Side-chain swaps in a minibinder for a Jannaschia Hint domain protein

The starting design is a 72-residue minibinder that lays its four-stranded sheet against a Hedgehog/Intein (Hint) domain-containing protein from Jannaschia. All structures and binding outcomes here are computed predictions, not assay results.

Target: MYRAGNTFPRGSVLPQPLPRPARSRPLGTPVLPGRTMRHALPQGTRILAADGEIPVEALSPGSRVVTRDRGMVEIRAVHRAPVPAGQEMILVPVGAMGRGRPGCDLLLVPDQPVVLRGWRAQTLFRAREARVAIGRIADGTVIRHVHGPAMLAVSLVLDGPSALYAEGLEVVSASIDAI

Starting binder: GLDFYDITEEQKEILEEVIEEYKVDSYEFGSGKSYGFQVLLMSFINKKGKRAYAQAEIYTDSDEVELYVEEN

Backbone model:
Amino acid sequence: MYRAGNTFPRGSVLPQPLPRPARSRPLGTPVLPGRTMRHALPQGTRILAADGEIPVEALSPGSRVVTRDRGMVEIRAVHRAPVPAGQEMILVPVGAMGRGRPGCDLLLVPDQPVVLRGWRAQTLFRAREARVAIGRIADGTVIRHVHGPAMLAVSLVLDGPSALYAEGLEVVSASIDAI
Amino acid sequence: GLDFYDITEEQKEILEEVIEEYKVDSYEFGSGKSYGFQVLLMSFINKKGKRAYAQAEIYTDSDEVELYVEEN
Repeated sequence: MYRAGNTFPRGSVLPQPLPRPARSRPLGTPVLPGRTMRHALPQGTRILAADGEIPVEALSPGSRVVTRDRGMVEIRAVHRAPVPAGQEMILVPVGAMGRGRPGCDLLLVPDQPVVLRGWRAQTLFRAREARVAIGRIADGTVIRHVHGPAMLAVSLVLDGPSALYAEGLEVVSASIDAI
Repeated sequence: GLDFYDITEEQKEILEEVIEEYKVDSYEFGSGKSYGFQVLLMSFINKKGKRAYAQAEIYTDSDEVELYVEEN
């Protein structure tokens, strides 16, 4: 059972700076339990793939997924990790990112990068488009911190970081070439 | 061409203009209707002779199409 509806702190609507990744640690270690995860989607999250909307846990290496920035690409690896109840998550309600996105309520790890475009990217980051951790845009009212239920978290690894459609929200994958 | 999906005439016109402008030579339709839009992935040979991609998000509840084109 997750807990929603955190009390909104006055003046704390903007994201905090994110810590830098650990130096000199090569990518090759999947997301581990008990560490800050940078890309992990809850079991049941539907990914837009060549075969339509597929639950993330049903994807496997060689599956083809739609990306915003590279067309249709193959998944290189899929990692799964159980997440105990009570982990801090970001609740992104249906439609909270505009244009009906996401298509349903979505729980994301705070470090999950998402793509911002339009007024949100311009206002918060002075850019036409930005890839930012979802926790940095939690406003405490709509997009907010909650303690999530126990779940299976799934990480998709591609050749390079690419924007996937997860319940219609653009989320950035893990990659073989990342830090 | 694009008659196999439930798209509006306005959306169809937009997509046909894109297909002609970029000389799109292949495409693949990704269904995302539960998200409130459908995705059409298009590919073409750009002015430098390389394969490039365009992607249209075709909204199911309006006449809107949002287009993204790779500029390589």

The middle of the sheet covers target Leu48, Met72 and Tyr165, while a binder loop meets target Arg46 and Glu53. Binder glutamates pair with target Arg64, Arg99 and Arg101. Each variant carries swaps in the binder and is compared with the template, the best design so far.

What does Q55M do in the third strand? It scores level with the template, which stays. Methionine lies against target Arg68 and Tyr165 as glutamine does, but loses the hydrogen bond to Tyr165, suggesting that this bond adds little.

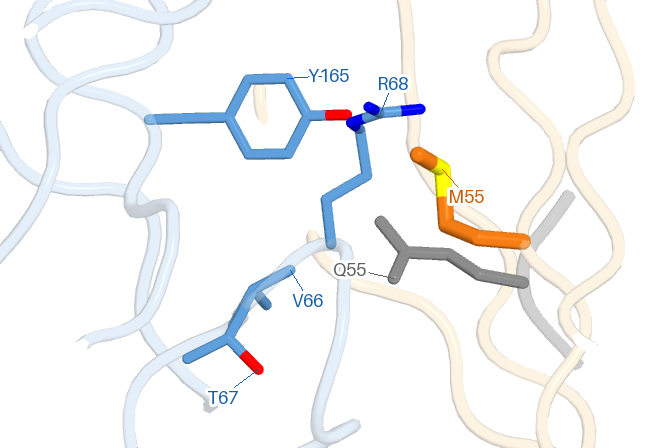
Q55M beside target Arg68 and Tyr165, with the old side chain gray, the new one orange and target residues blue. These views use one predicted model apiece and draw its polar contacts as dashes; only those that persist from model to model count as bonds in the text.

How does Y35F/L41N, in the loop and second strand, fare? It scores above the template and replaces it. Binder Phe35 gives up tyrosine's hydrogen bond to the target's Arg46 backbone but rests against Arg46 and Leu48. Binder Asn41 keeps leucine's contact with target Gly71 and loses Met72, while binder Val39 gains target Val66 and Tyr165. Better nonpolar packing may be responsible, though neither swap is tested alone.

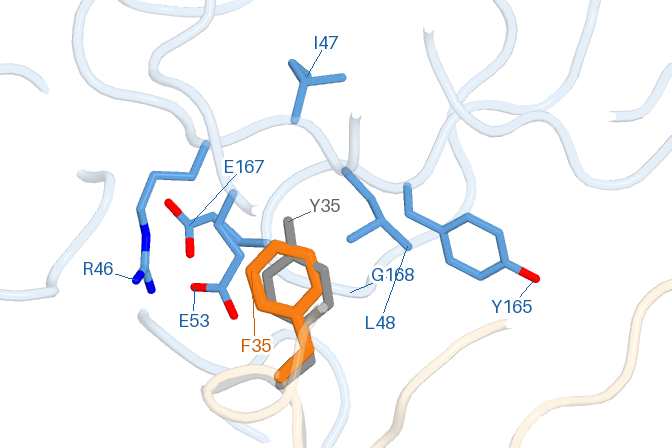
Y35F among target Arg46, Leu48, Glu53 and Glu167.

What comes of Q55A? The variant scores far above the template and takes its place. In the outgoing template, binder Gln55 hydrogen-bonds to the target's Thr67 backbone. Alanine only touches target Arg68, and binder Asn41 now bonds to the backbone of target Thr67 and Met72. The small side chain probably clears the way for its neighbour.

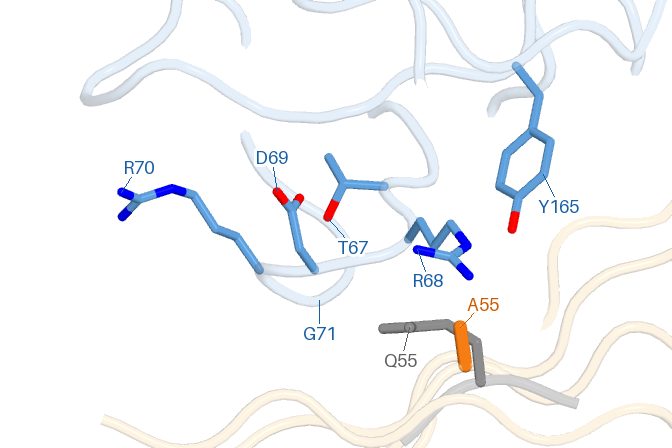
Q55A near target Thr67 and Arg68.

Does E57D matter in the third strand? It scores about the same and is not kept. The shorter acid retains target Arg101 and Tyr165 but loses the salt bridge to Arg117. New contacts from binder Ser31 to target Ala49 and Asp51 may compensate.

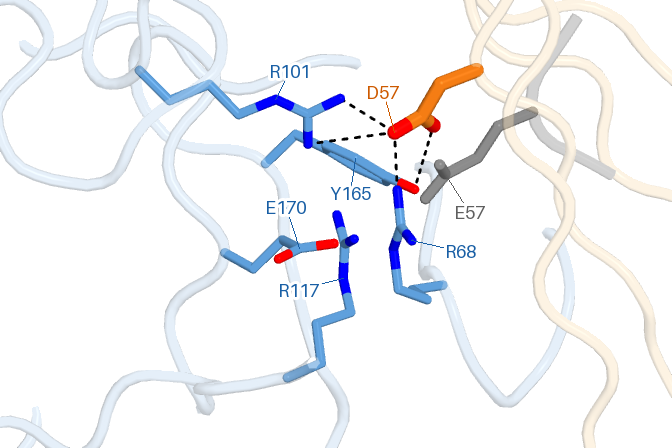
E57D with target Arg101, Arg117 and Tyr165.

What about G30Y in the first strand? This scores below the template. Tyrosine presses against target Leu48, Val66 and Met72, which glycine only grazes. However, binder Glu28 loses target Arg64 and Met72, and binder Val39 loses target Val66, so the ring seems to crowd out its neighbours.

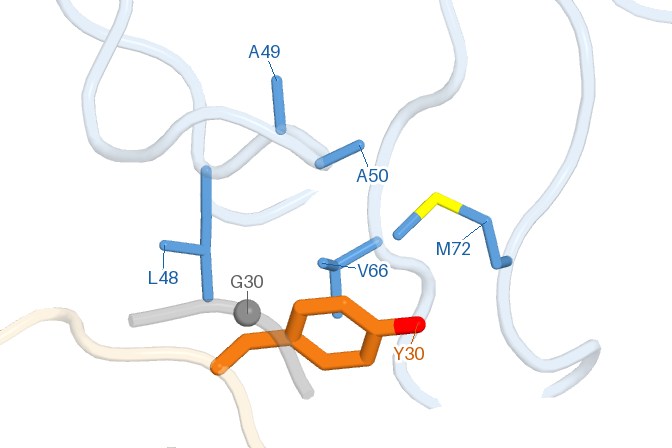
G30Y facing target Leu48, Val66 and Met72.

How does the loop take F35I? The score hardly moves, and phenylalanine stays. Isoleucine keeps target Glu167 and Gly168 but loses the ring's contacts with Arg46, Leu48, Glu53 and Tyr165. The contacts do not explain why this costs so little.

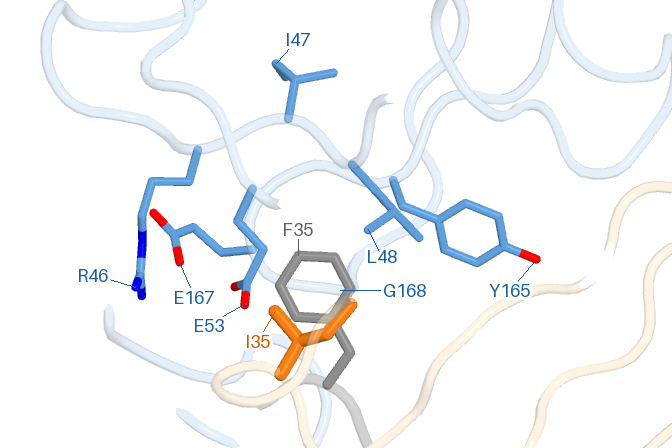
F35I near target Leu48, Glu167 and Gly168.

Where does G36P/E70S, in the loop and fourth strand, land? It scores below the template. Proline reaches target Gly100 and Arg101, where glycine has no lasting contact, and serine touches target Asp69 as glutamate does. Binder Tyr53 loses target Asp69. Proline may strain the loop, but the two effects cannot be separated.

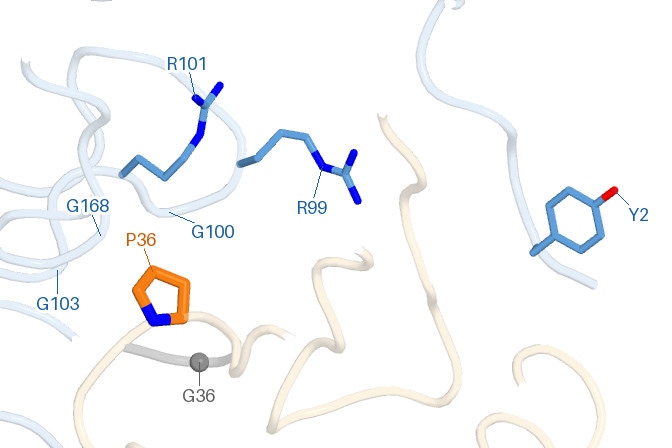
G36P beside target Gly100 and Arg101.

What happens with G32H in the same loop? The variant falls below the template. Glycine just brushes target Leu48 and Glu53, whereas histidine leans on Glu53. The backbone of binder Lys33 loses its hydrogen bond to that glutamate, and binder Tyr53 parts from target Asp69. The loop may need glycine's small size or flexibility.

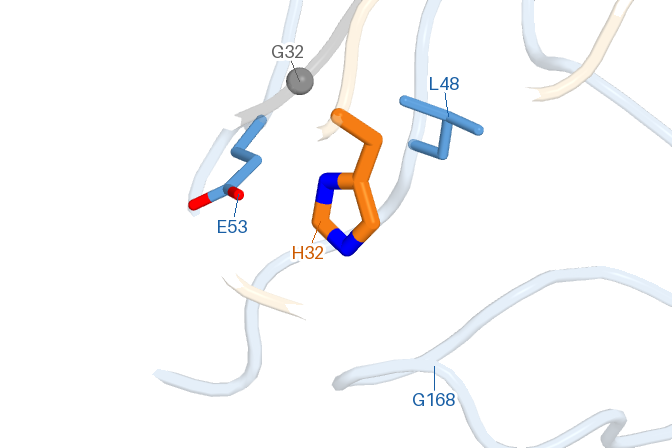
G32H next to target Leu48 and Glu53.

How does G30A/Y68F, in the first and fourth strands, compare? Scoring above the template, it is carried forward. Binder Ala30 settles against target Leu48, apparently fitting where tyrosine is too bulky. Binder Phe68 keeps target Arg68 and adds Gly5 and Arg117 as the binder shifts position. Either swap, or both, could supply the gain.

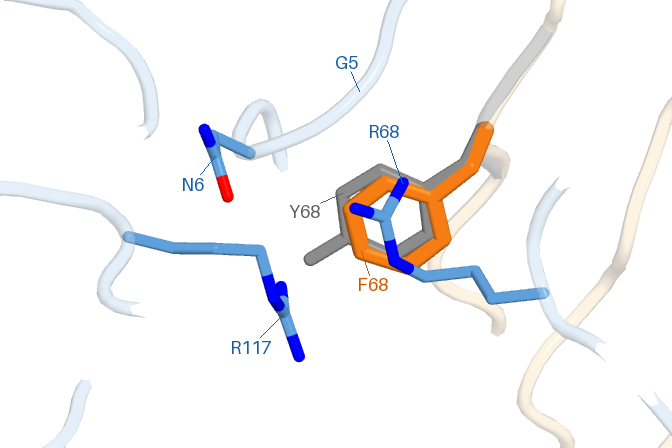
Y68F with target Gly5, Arg68 and Arg117, the old binder laid onto the new pose.

What follows from F35Y/Y59P, in the loop and third strand? The pair scores below the template. The restored hydroxyl of binder Tyr35 bonds to the target backbone at Arg46, Leu48, Tyr165 and Glu167. Proline, though, forfeits binder Tyr59's hydrogen bonds to target Arg99 and Arg101, and binder Glu64 loses its salt bridge to target Arg99. These losses, with proline's poor fit in strands, plausibly outweigh the new bonds.

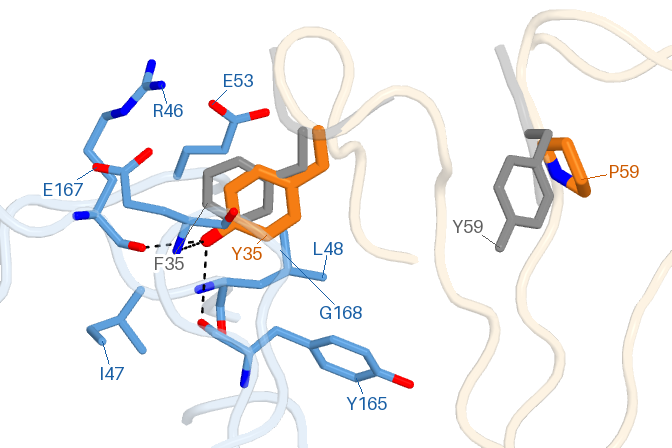
F35Y/Y59P, shown with target Arg46, Leu48, Tyr165 and Glu167.

What is the effect of K33P in the loop? It scores below the template. Proline lacks the backbone hydrogen that lysine offers target Glu53, and binder Ser34 also loses its bonds to target Arg46 and Glu53. New bonds from binder Ser31 to target Ala50 and binder Phe35 to target Glu53 apparently do not compensate.

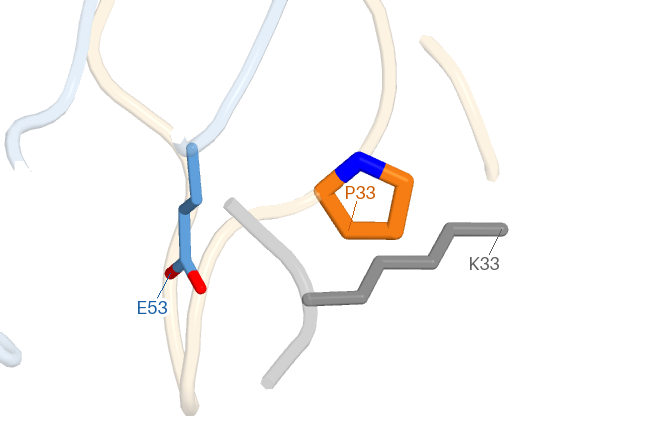
K33P beside target Glu53.

Does E70N make a difference? The score is essentially unchanged, and the template stands. Asparagine stays against target Asp69 and adds a hydrogen bond to the target's Arg68 backbone, perhaps offset by binder Tyr59 losing its bond to target Arg99.

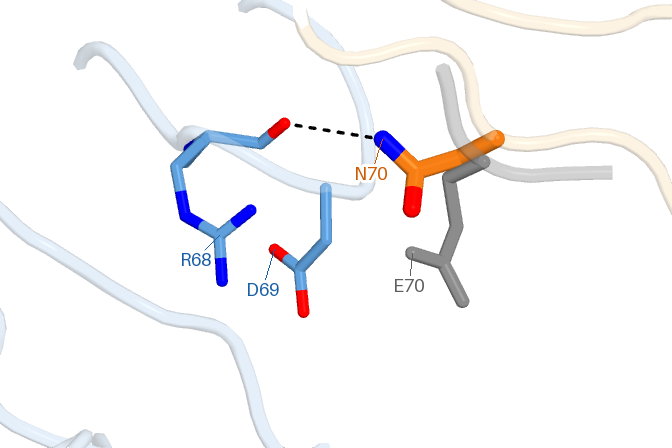
E70N by target Arg68 and Asp69.

How does F37K/E57D do in the central strands? It comes in below the template. Lysine trades phenylalanine's contact with target Arg101 for a salt bridge to Glu170 and a bond to the Gly168 backbone. Aspartate lacks glutamate's bridges to target Arg101 and Arg117, and binder Tyr59 loses its hydrogen bonds. Since E57D alone is neutral in an earlier template, lysine or the combination is the likelier cause.

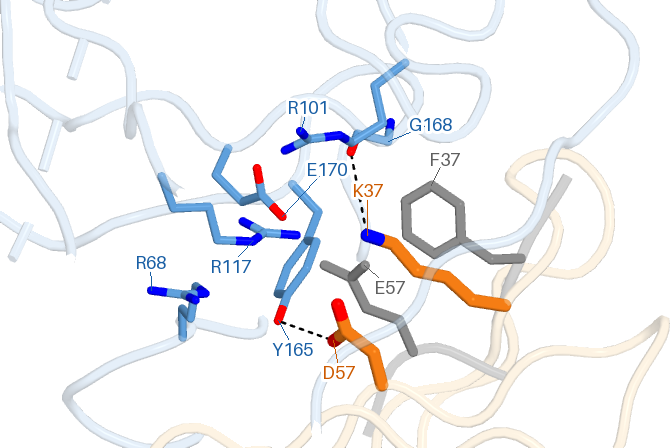
F37K/E57D among target Arg101, Arg117, Tyr165 and Glu170.

And N41H/F68Y? This variant scores far below the template. Histidine still touches target Gly71 but loses asparagine's bonds to the backbone of target Thr67 and Met72. Binder Tyr68 gains a bond to target Arg117 and loses Gly5, and the binder moves. Because earlier templates accommodate that tyrosine, suspicion falls mainly on histidine.

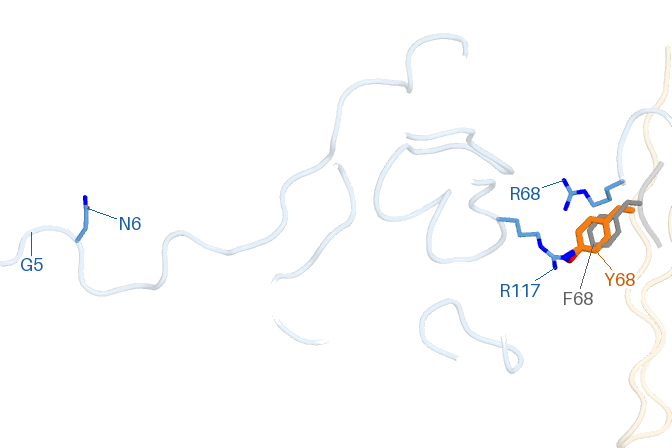
F68Y near target Gly5, Arg68 and Arg117.

What does E64V do in the loop before the fourth strand? It scores on a par with the template and is set aside. Valine gives up the salt bridge to target Arg99 and only skims Arg3. That bridge may be dispensable because binder Glu66 pairs with the same arginine.

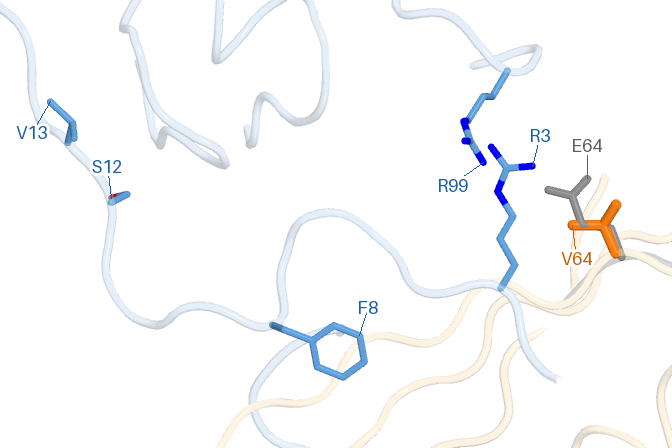
E64V with target Arg3 and Arg99.

How does N41F/E57H turn out? Its score is far below the template's. Phenylalanine meets target Gly71 but cannot make asparagine's hydrogen bonds. Histidine keeps target Tyr165 and removes an acid from beside target Glu170, yet loses the bridges to Arg101 and Arg117. The binder shifts, and either set of lost polar contacts could contribute.

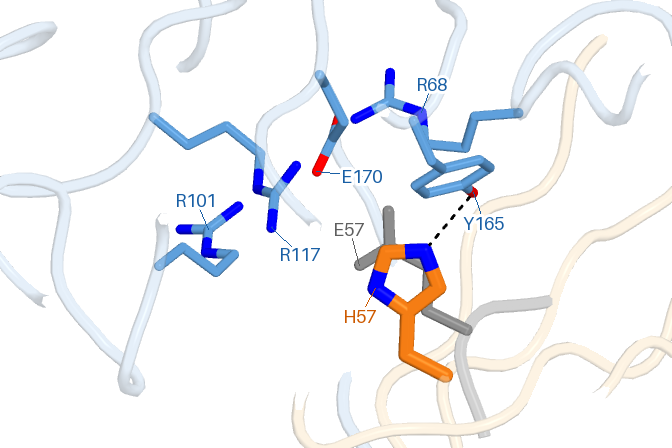
E57H among target Arg101, Arg117, Tyr165 and Glu170.

What about E70H? It scores much like the template, which is retained. Histidine touches target Asp69 just as glutamate does, suggesting that this contact depends little on charge.

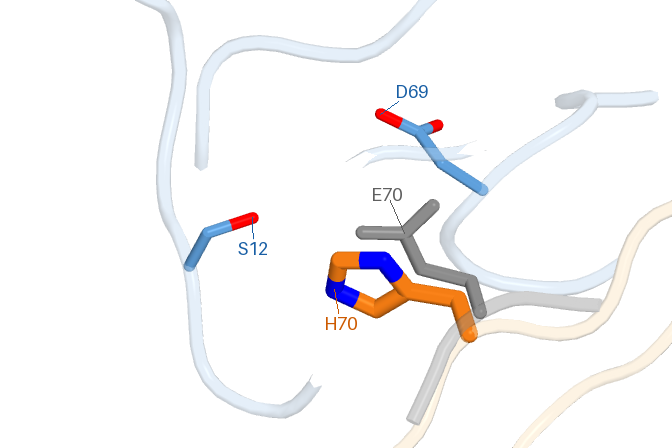
E70H near target Ser12 and Asp69.

Does E10K/V18I, in the first helix, change anything? It scores neither above nor below the template and is not adopted. Binder position 10 makes no lasting contact with either side chain, and binder Ile18 newly reaches target Tyr2 without evident benefit.

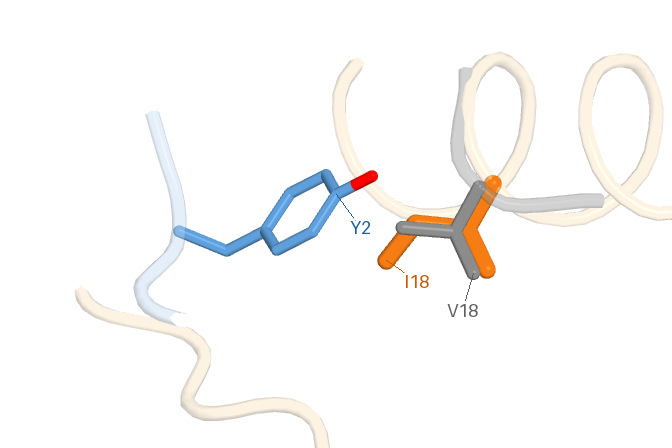
V18I beside target Tyr2.

The best design overall carries G30A/Y35F/L41N/Q55A/Y68F, scores far above the start and has a confidently predicted interface.

Its sequence: GLDFYDITEEQKEILEEVIEEYKVDSYEFASGKSFGFQVLNMSFINKKGKRAYAAAEIYTDSDEVELFVEEN

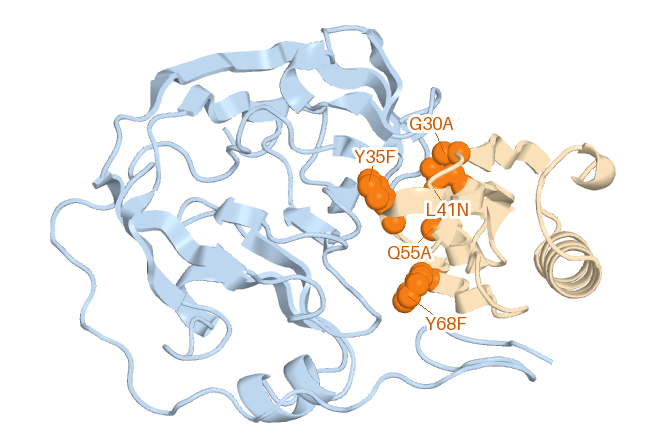
The whole final complex, with the target pale blue, the binder pale orange and side chains that differ from the start as orange spheres.

The predictions favor a binder with Asn41 bonding to the backbone of target Thr67 and Met72, and a small Ala55 beside it. They favor nonpolar cover for target Leu48 and Tyr165 from binder Ala30, Phe35, Phe37 and Val39, with isoleucine tolerated at 35, and binder Phe68 against target Arg68 and Arg117. Target Arg99, Arg101 and Arg117 are met by binder Tyr59 and acids at 57 and 66, while binder Lys33 and Ser34 hold target Glu53. Binder positions 64 and 70 allow some variety.

Predicted binding weakens with bulky residues at binder positions 30 or 32, or proline at 33. On the less direct evidence of paired swaps, the predictions also argue against rings at 41, lysine at 37 and proline at 36 or 59.